The site on this arsenate reductase family protein poses a problem of mixed chemistry. Arginines and lysines crowd its loops and the start of one helix, while the neighbouring helical surface exposes small nonpolar side chains edged by acidic ones. A binder has to cover the nonpolar surface without stripping water from charges that it leaves unpaired.

The binder here is a helical minibinder of 86 residues. All structures and binding outcomes below are computed predictions, with no affinity measurements behind them.

Target sequence: MGGGRSPAHRLPDLVRGTAAHHRGRPRRRGSGRMTTEIWHNPRCSKSRAAKAALDEAGVSYTERRYLDDPPTAEELDEVLTRIGADPWDVARLNEPIAKELDLKNLERDRARWIEVMVANPVLIQRPIVLTGDGKAVVARDPESVRRALDSA

Starting binder, the first running best: DNATLFRFFDALLALADDPNAVFDDTEERKAAAMIRKLLKEHPEVKSLSPEEKFERYLAFAKKNAPNDPDVQFLDALYQIIKELRQ

Predicted starting complex, target first:
């Protein structure tokens, strides 16, 4: 079996120009205001508390149930860019699947980690608030919640 | 008021009281364990309003695990929510 293996049939090479049908995300307007969105896990107290803070502040936002509607690799990559984080900084390494895959010892390759996390969305730390200024924050400490509210 | 937070906690408390409940999230399991301890020591909490249940949980958690970052965060976030109501 020499080197003639086919590239992953699809997939990266399917970036054929403008497939406008790629939109799995809220529409974005250049550097203008974006819709505030929370990646929410309703069984997580911190995620519910962050959502409650948005409600109390009167913020208009949309809710992404990312466990039921997982991000694509492109979406997670963009969200990580908006946060300013590497994937391993927002991976939930205490999950059973993280231990099964031995993620703490996985080489820190951005594309590889994103691939694993979108295939196993329980690995994505929550909540993530995508704010109107085009940034994002993992809203798990008081400063991060305040930033999310201020940037909404 | 933040009925969503208190209703969530009321539901989590009921779920933690259910011997058949399955928790698949590490933070959820820790919260459920703390709730079970609270209910064992203070069963009267089950009959309180949702907000009172949350406040009793938070006070109990701060006493029993004052250095737990999850407890510290929830306490700080509750202060933020109360501030926003002003």

## Design 1: L15E

Leu15, in the binder's first helix, only grazes target Arg43. With L15E, predicted binding is essentially unchanged, and the starting binder remains the running best. The binder shifts on the target, but Glu15 finds no lasting partner. An acid placed near an arginine does not necessarily form a salt bridge.

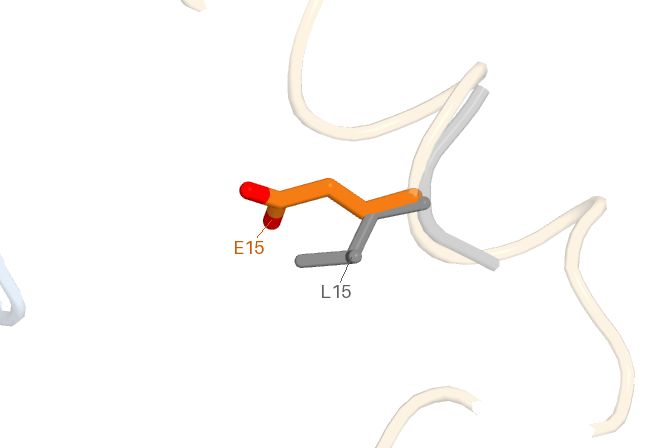
The L15E site, with the old side chain in gray and the new one in orange; target residues, blue in close-ups, are too distant to appear here. Throughout, dashed lines are the polar contacts of just the one model drawn; a bond that most other predictions lack is treated as absent in the text.

## Design 2: E28M, I80V, I81M

E28M removes the binder acid that pairs with target Arg43. I80V and I81M alter binder helix 5, where Ile80 rests against target Pro142 and Arg146, and Ile81 against target Ala53. Predicted binding is reduced, and the replacements are dropped. The model cannot place this binder reliably, so its contacts are unknown. Lost charge pairing or altered packing could each contribute.

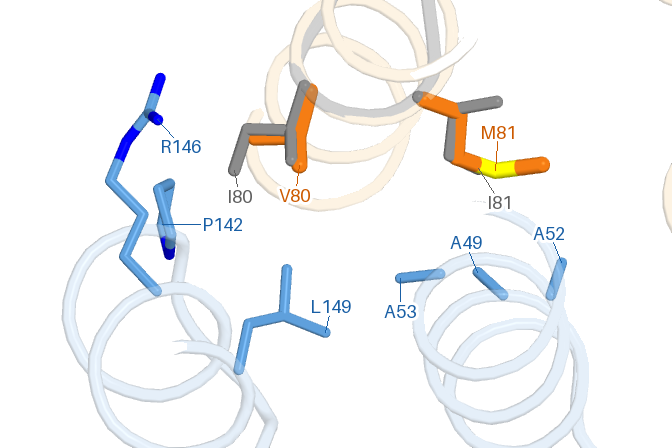
I81M and I80V overlaid on the earlier pose, near target Ala53, Pro142 and Arg146.

## Design 3: D70W, F73Y, E83W

All these replacements put large aromatic groups in binder helix 5. Its Asp70 forms a salt bridge with target Lys46, its Phe73 lies against target Lys46, Arg140, Asp141, Pro142 and Val145, and its Glu83 brushes target Arg146. Together, D70W, F73Y and E83W reduce predicted binding and are not kept. No dependable pose emerges. Trading acids for bulky rings plausibly suits this basic surface poorly, though no single replacement can be blamed.

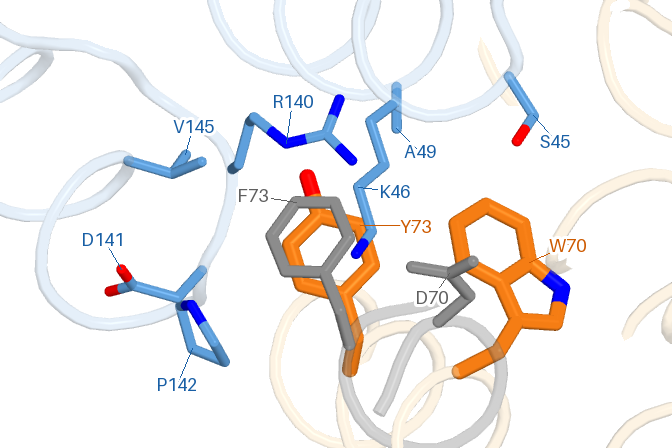
F73Y and D70W, with target residues including Lys46, Arg140 and Pro142.

## Design 4: F8Q, E27Q, I80Y

Binder Phe8 covers target Arg43, Cys44, Ser45 and Arg48. Binder Glu27 pairs with target Arg92, Arg126 and Arg140, while binder Ile80 meets target Pro142 and Arg146. With F8Q, E27Q and I80Y, predicted binding is reduced, so the running best stands. The bound arrangement is too uncertain to read. Neutralizing an acid within an arginine cluster is one possible cost, but its effect cannot be separated from the others.

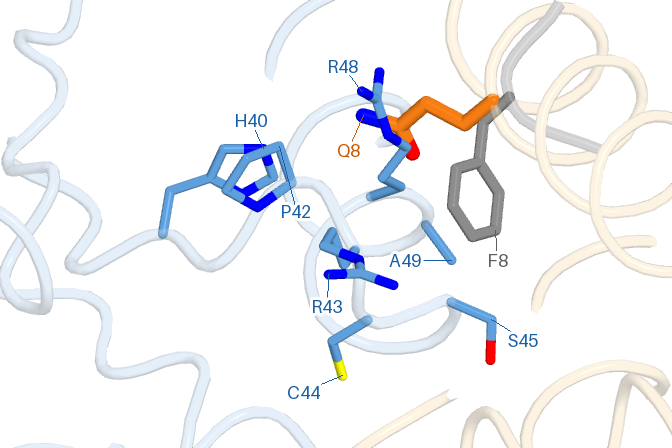
F8Q overlaid on the earlier pose, beside target Arg43, Cys44, Ser45 and Arg48.

## Design 5: F73E

F73E puts an acid in place of the binder ring that touches target Lys46, Arg140, Asp141, Pro142 and Val145. Predicted binding is greatly improved, and this design becomes the running best.

Binder Glu73 lies against target Lys46 and Arg140 and forms a salt bridge with the latter. The pose shifts: binder Thr26 and Glu27 gain hydrogen bonds to target Glu95 and Ser45 respectively, while Glu27 gives up its bridge to Arg140. A position flanked by positive charges is probably better served by a carboxylate than by a ring, even one that covers more surface.

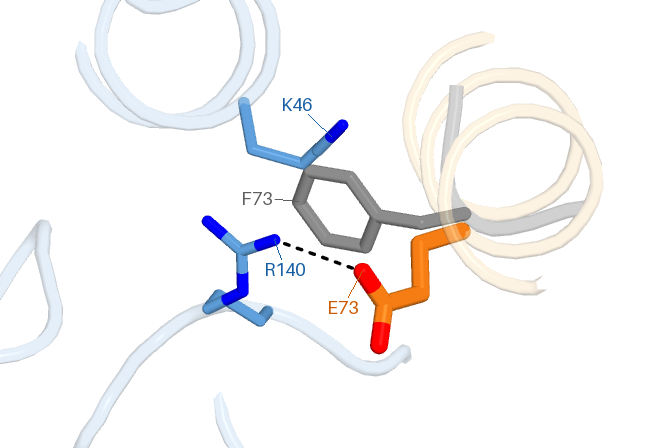
F73E with target Lys46 and Arg140, the old binder overlaid on the new pose.

## Design 6: L84F

In the running best, Leu84 near the end of helix 5 sits against target Ala53, Glu56 and Leu149. L84F sharply reduces predicted binding, and leucine stays. There is no trustworthy pose to inspect, but a larger, rigid ring may not fit where a branched aliphatic side chain does.

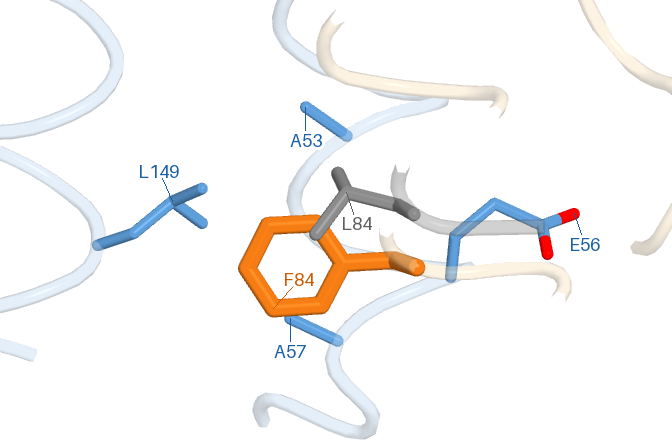
L84F with target Ala53, Glu56, Ala57 and Leu149.

## Design 7: I80L

Binder Ile80 now contacts target Pro142, Val145 and Arg146, and I80L changes its shape without changing its size. Predicted binding is improved by a wide margin, so I80L joins F73E in the running best.

Leu80 touches the same target residues, so its partners alone do not explain the gain. Leucine branches farther from the backbone and generally favors helices more than isoleucine does, which may help it seat. Other contacts also rearrange, with binder Thr4 reaching target Arg48.

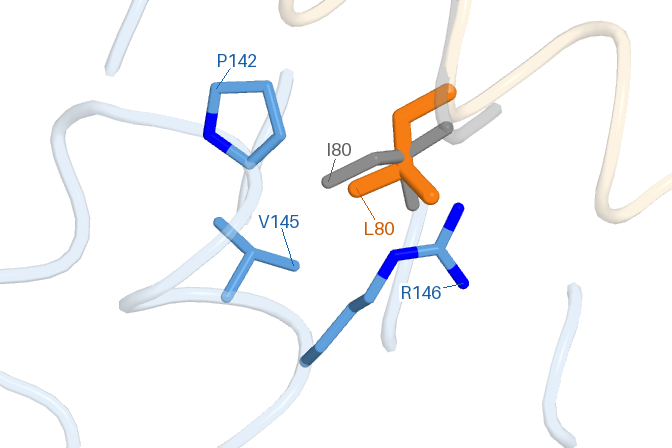
I80L with target Pro142, Val145 and Arg146.

## Design 8: E73A

Glu73 of the running best forms salt bridges with target Lys46 and Arg140. When E73A trims it to a methyl group, predicted binding is reduced, and glutamate is retained. Binder Ala73 still touches Lys46, but the bridges are gone and the pose moves. This suggests that the benefit of F73E comes at least partly from adding the acid, beyond removing the ring.

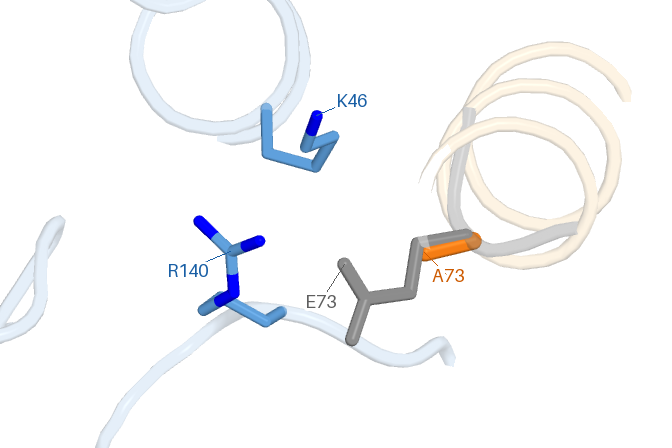
E73A with target Lys46 and Arg140, the old binder overlaid on the new pose.

## Design 9: D24V

Asp24, in a binder loop, hydrogen-bonds to target Asn41, pairs with target Arg43 and touches target Leu67. D24V leaves predicted binding about the same and is not adopted. Val24 keeps no stable contact with the target. The aspartate's interactions may be worth little overall, as often happens when polar groups must give up water to pair.

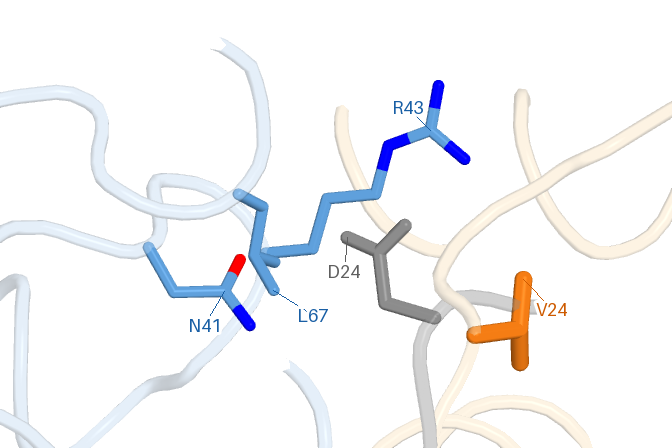
D24V with target Asn41, Arg43 and Leu67.

## Design 10: D1V, E73D, L84V

Binder Asp1 makes a backbone hydrogen bond to target Asp55, despite their like charges. Binder Glu73 bridges target Lys46 and Arg140, and binder Leu84 leans on target Ala53 and Leu149. Combining D1V, E73D and L84V reduces predicted binding, and none is carried forward.

Binder Val1 only skims target Glu56, Asp73 touches target Lys46 without a salt bridge, and Val84 turns to target Glu56 and Ala57. The shorter side chains at 73 and 84 may lack the necessary reach, although neither is tested alone.

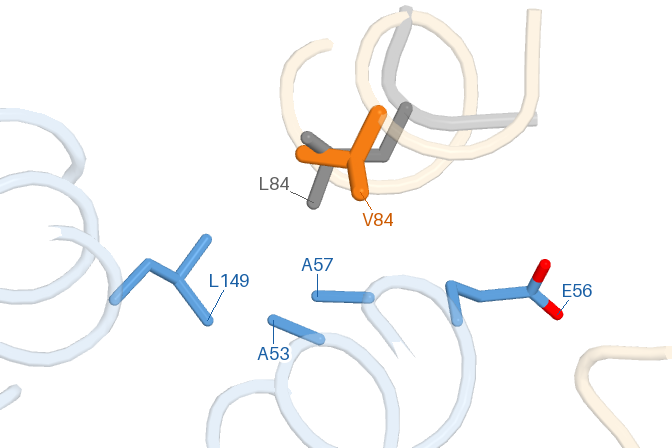
L84V with target Ala53, Glu56, Ala57 and Leu149.

## Design 11: L5Q

Leu5, in binder helix 1, lies across target Arg48 and Ala49. Predicted binding is reduced with L5Q, so leucine remains. Gln5 makes only faint contact with Arg48 and leaves Ala49. An alanine methyl and the hydrocarbon stem of an arginine probably make a better surface for leucine than for a polar amide.

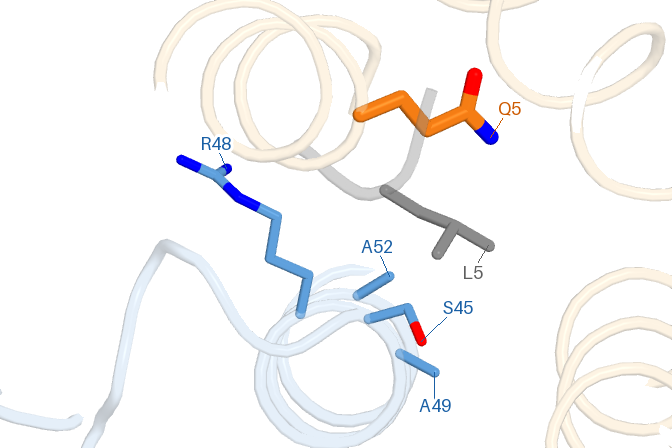
L5Q with target Ser45, Arg48, Ala49 and Ala52.

## Design 12: E83R

In the running best, Glu83 forms a salt bridge with target Arg146, and E83R reverses its charge. The result is a large reduction in predicted binding, and the replacement is discarded. Binder Arg83 sits close to the like-charged Arg146, while farther away binder Leu12 and Leu15 lose contact with target Arg43. Local repulsion may contribute, but so may the loss of that distant packing.

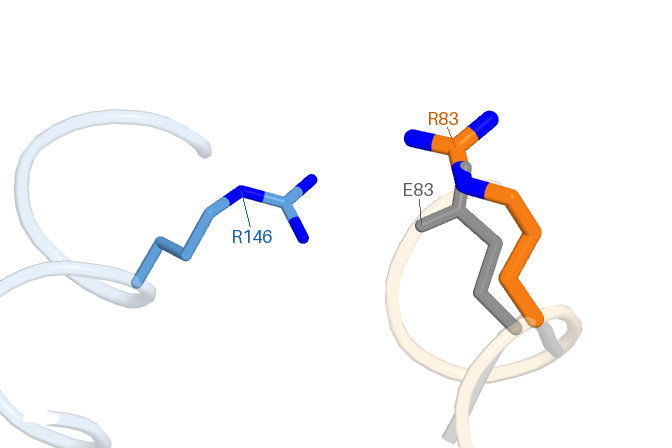
E83R with target Arg146, the old binder overlaid on the new pose.

## Design 13: F8D, L12F, D24N

Binder Phe8 rests on target Cys44, Ser45 and Arg48, binder Leu12 meets target Arg43, and binder Asp24 engages target Asn41, Arg43 and Leu67. With F8D, L12F and D24N, predicted binding is improved, and all three enter the running best.

Asp8 touches target Arg48 and gains a salt bridge to target Lys51. Phe12 spans target Arg43 and Arg48, and Asn24 keeps only the contact with target Leu67. The new ring may take over the covering of the arginines while position 8 supplies a charge pair, but the gain can be credited only to the set.

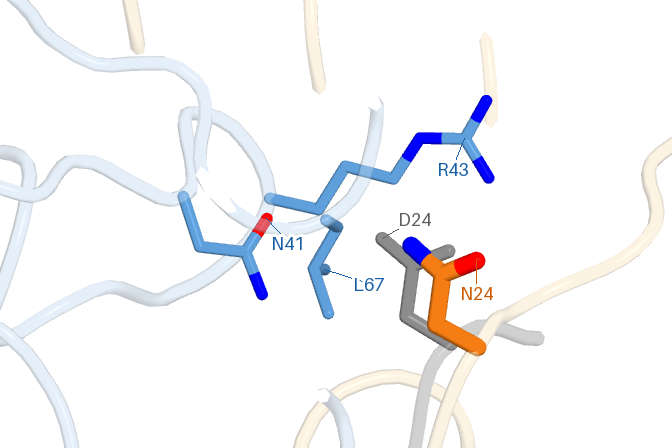
D24N with target Asn41, Arg43 and Leu67.

## Design 14: E28D

Glu28, in binder helix 2, hydrogen-bonds to target Asn41 and lies along target Arg43. After E28D shortens it, predicted binding is little changed, and the running best keeps glutamate. Asp28 preserves these contacts and adds a salt bridge to target Arg126. Losses elsewhere, including binder Leu5 against target Arg48, may offset the new pairing.

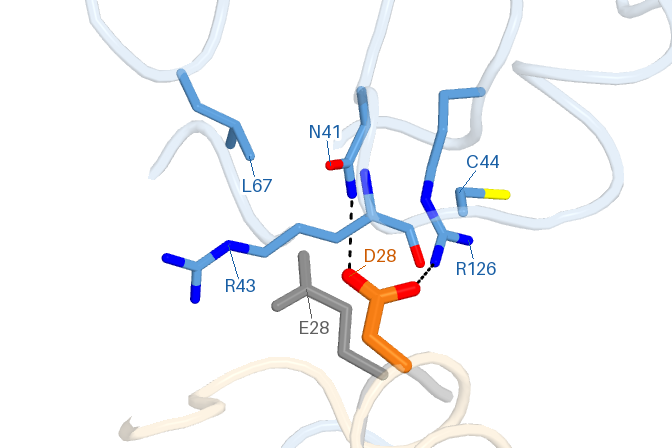
E28D with target residues including Asn41, Arg43 and Arg126.

## Design 15: E83K

Binder Glu83 still pairs with target Arg146, and E83K makes it positive. Predicted binding is roughly unchanged, and glutamate stays. Lys83 lies near the like charge of Arg146, while binder Thr26 gains contact with target Pro96.

Charge reversal alone therefore seems insufficient to explain the cost of E83R. Lysine's smaller charged group may be easier to accommodate, or the replacements from design 13 may make the binder more tolerant.

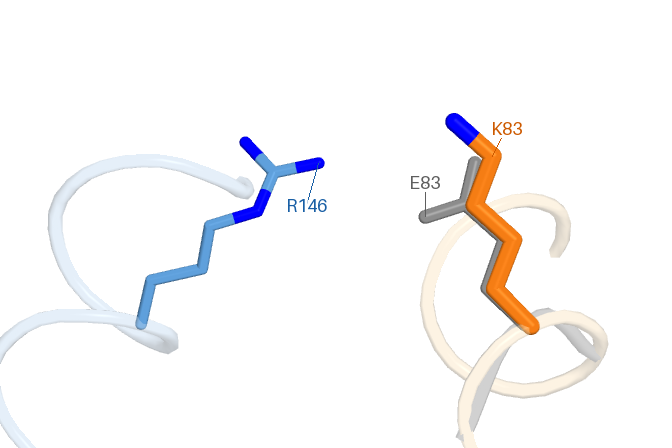
E83K with target Arg146.

## Design 16: L77V

Leu77, in the middle of binder helix 5, contacts target Lys46, Ala49, Asp141, Pro142 and Val145. L77V makes no clear difference to predicted binding and is not kept. Val77 loses Lys46 but holds the rest, and binder Asp70 gains contacts with that lysine, which may compensate.

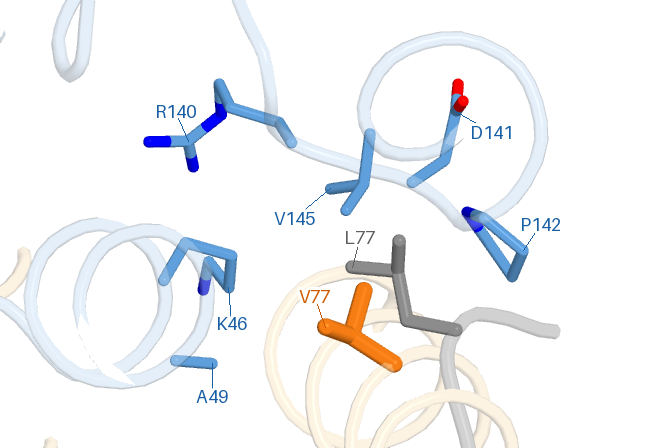
L77V with target residues including Lys46, Ala49, Pro142 and Val145.

## Design 17: L77I

L77I moves the branch of the same binder leucine, seated between target Lys46 and Ala49 on one side and Asp141, Pro142 and Val145 on the other. Predicted binding holds about level, and leucine is retained. Ile77 exchanges target Lys46 for Arg140, and binder Asp8 loses its bridge to target Lys51. Leucine, valine and isoleucine all reach the target's Ala49, Pro142 and Val145, which probably explains the tolerance.

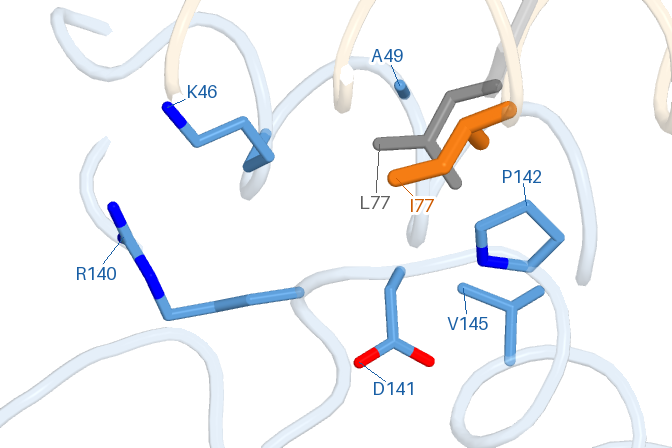
L77I with target residues including Ala49, Arg140, Pro142 and Val145.

## The final design and what the target wants

Design 13 ranks best overall. It carries F8D, L12F, D24N, F73E and I80L, and its predicted binding is greatly improved over the start, with a confidently modelled interface.

Final sequence: DNATLFRDFDAFLALADDPNAVFNDTEERKAAAMIRKLLKEHPEVKSLSPEEKFERYLAFAKKNAPNDPDVQELDALYQLIKELRQ

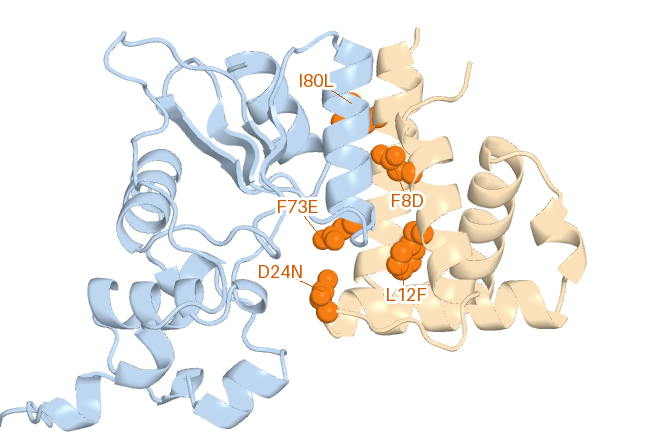
The whole final complex, with the target in pale blue, the binder in pale orange and side chains that differ from the start as orange spheres.

The predictions favor acids facing the target's basic cluster. In the final model, binder Asp25, Glu27, Asp70 and Glu73 between them pair with target Lys46, Arg92, Arg126 and Arg140. The evidence is clearest at binder position 73, where glutamate outperforms both phenylalanine and alanine.

Over the nonpolar surface, they favor aliphatic side chains of suitable shape: binder Leu80 against target Pro142 and Val145, binder Leu84 against target Ala53 and Leu149, and binder Leu5 beside target Arg48. Binder position 77 accepts leucine, isoleucine or valine. Binder Asp8, Phe12 and Asn24 are favored as a set, which places an acid by target Lys51 and a ring over target Arg43 and Arg48.

On the binder, the predictions argue against phenylalanine at 73 or 84, isoleucine in place of leucine at 80, glutamine at 5 and arginine at 83. They also caution against valuing every salt bridge equally, since losing one at position 24 or adding one at 28 barely moves predicted binding. What they favor most is a glutamate that reaches the target's basic cluster, with well-fitted leucines along the same helix.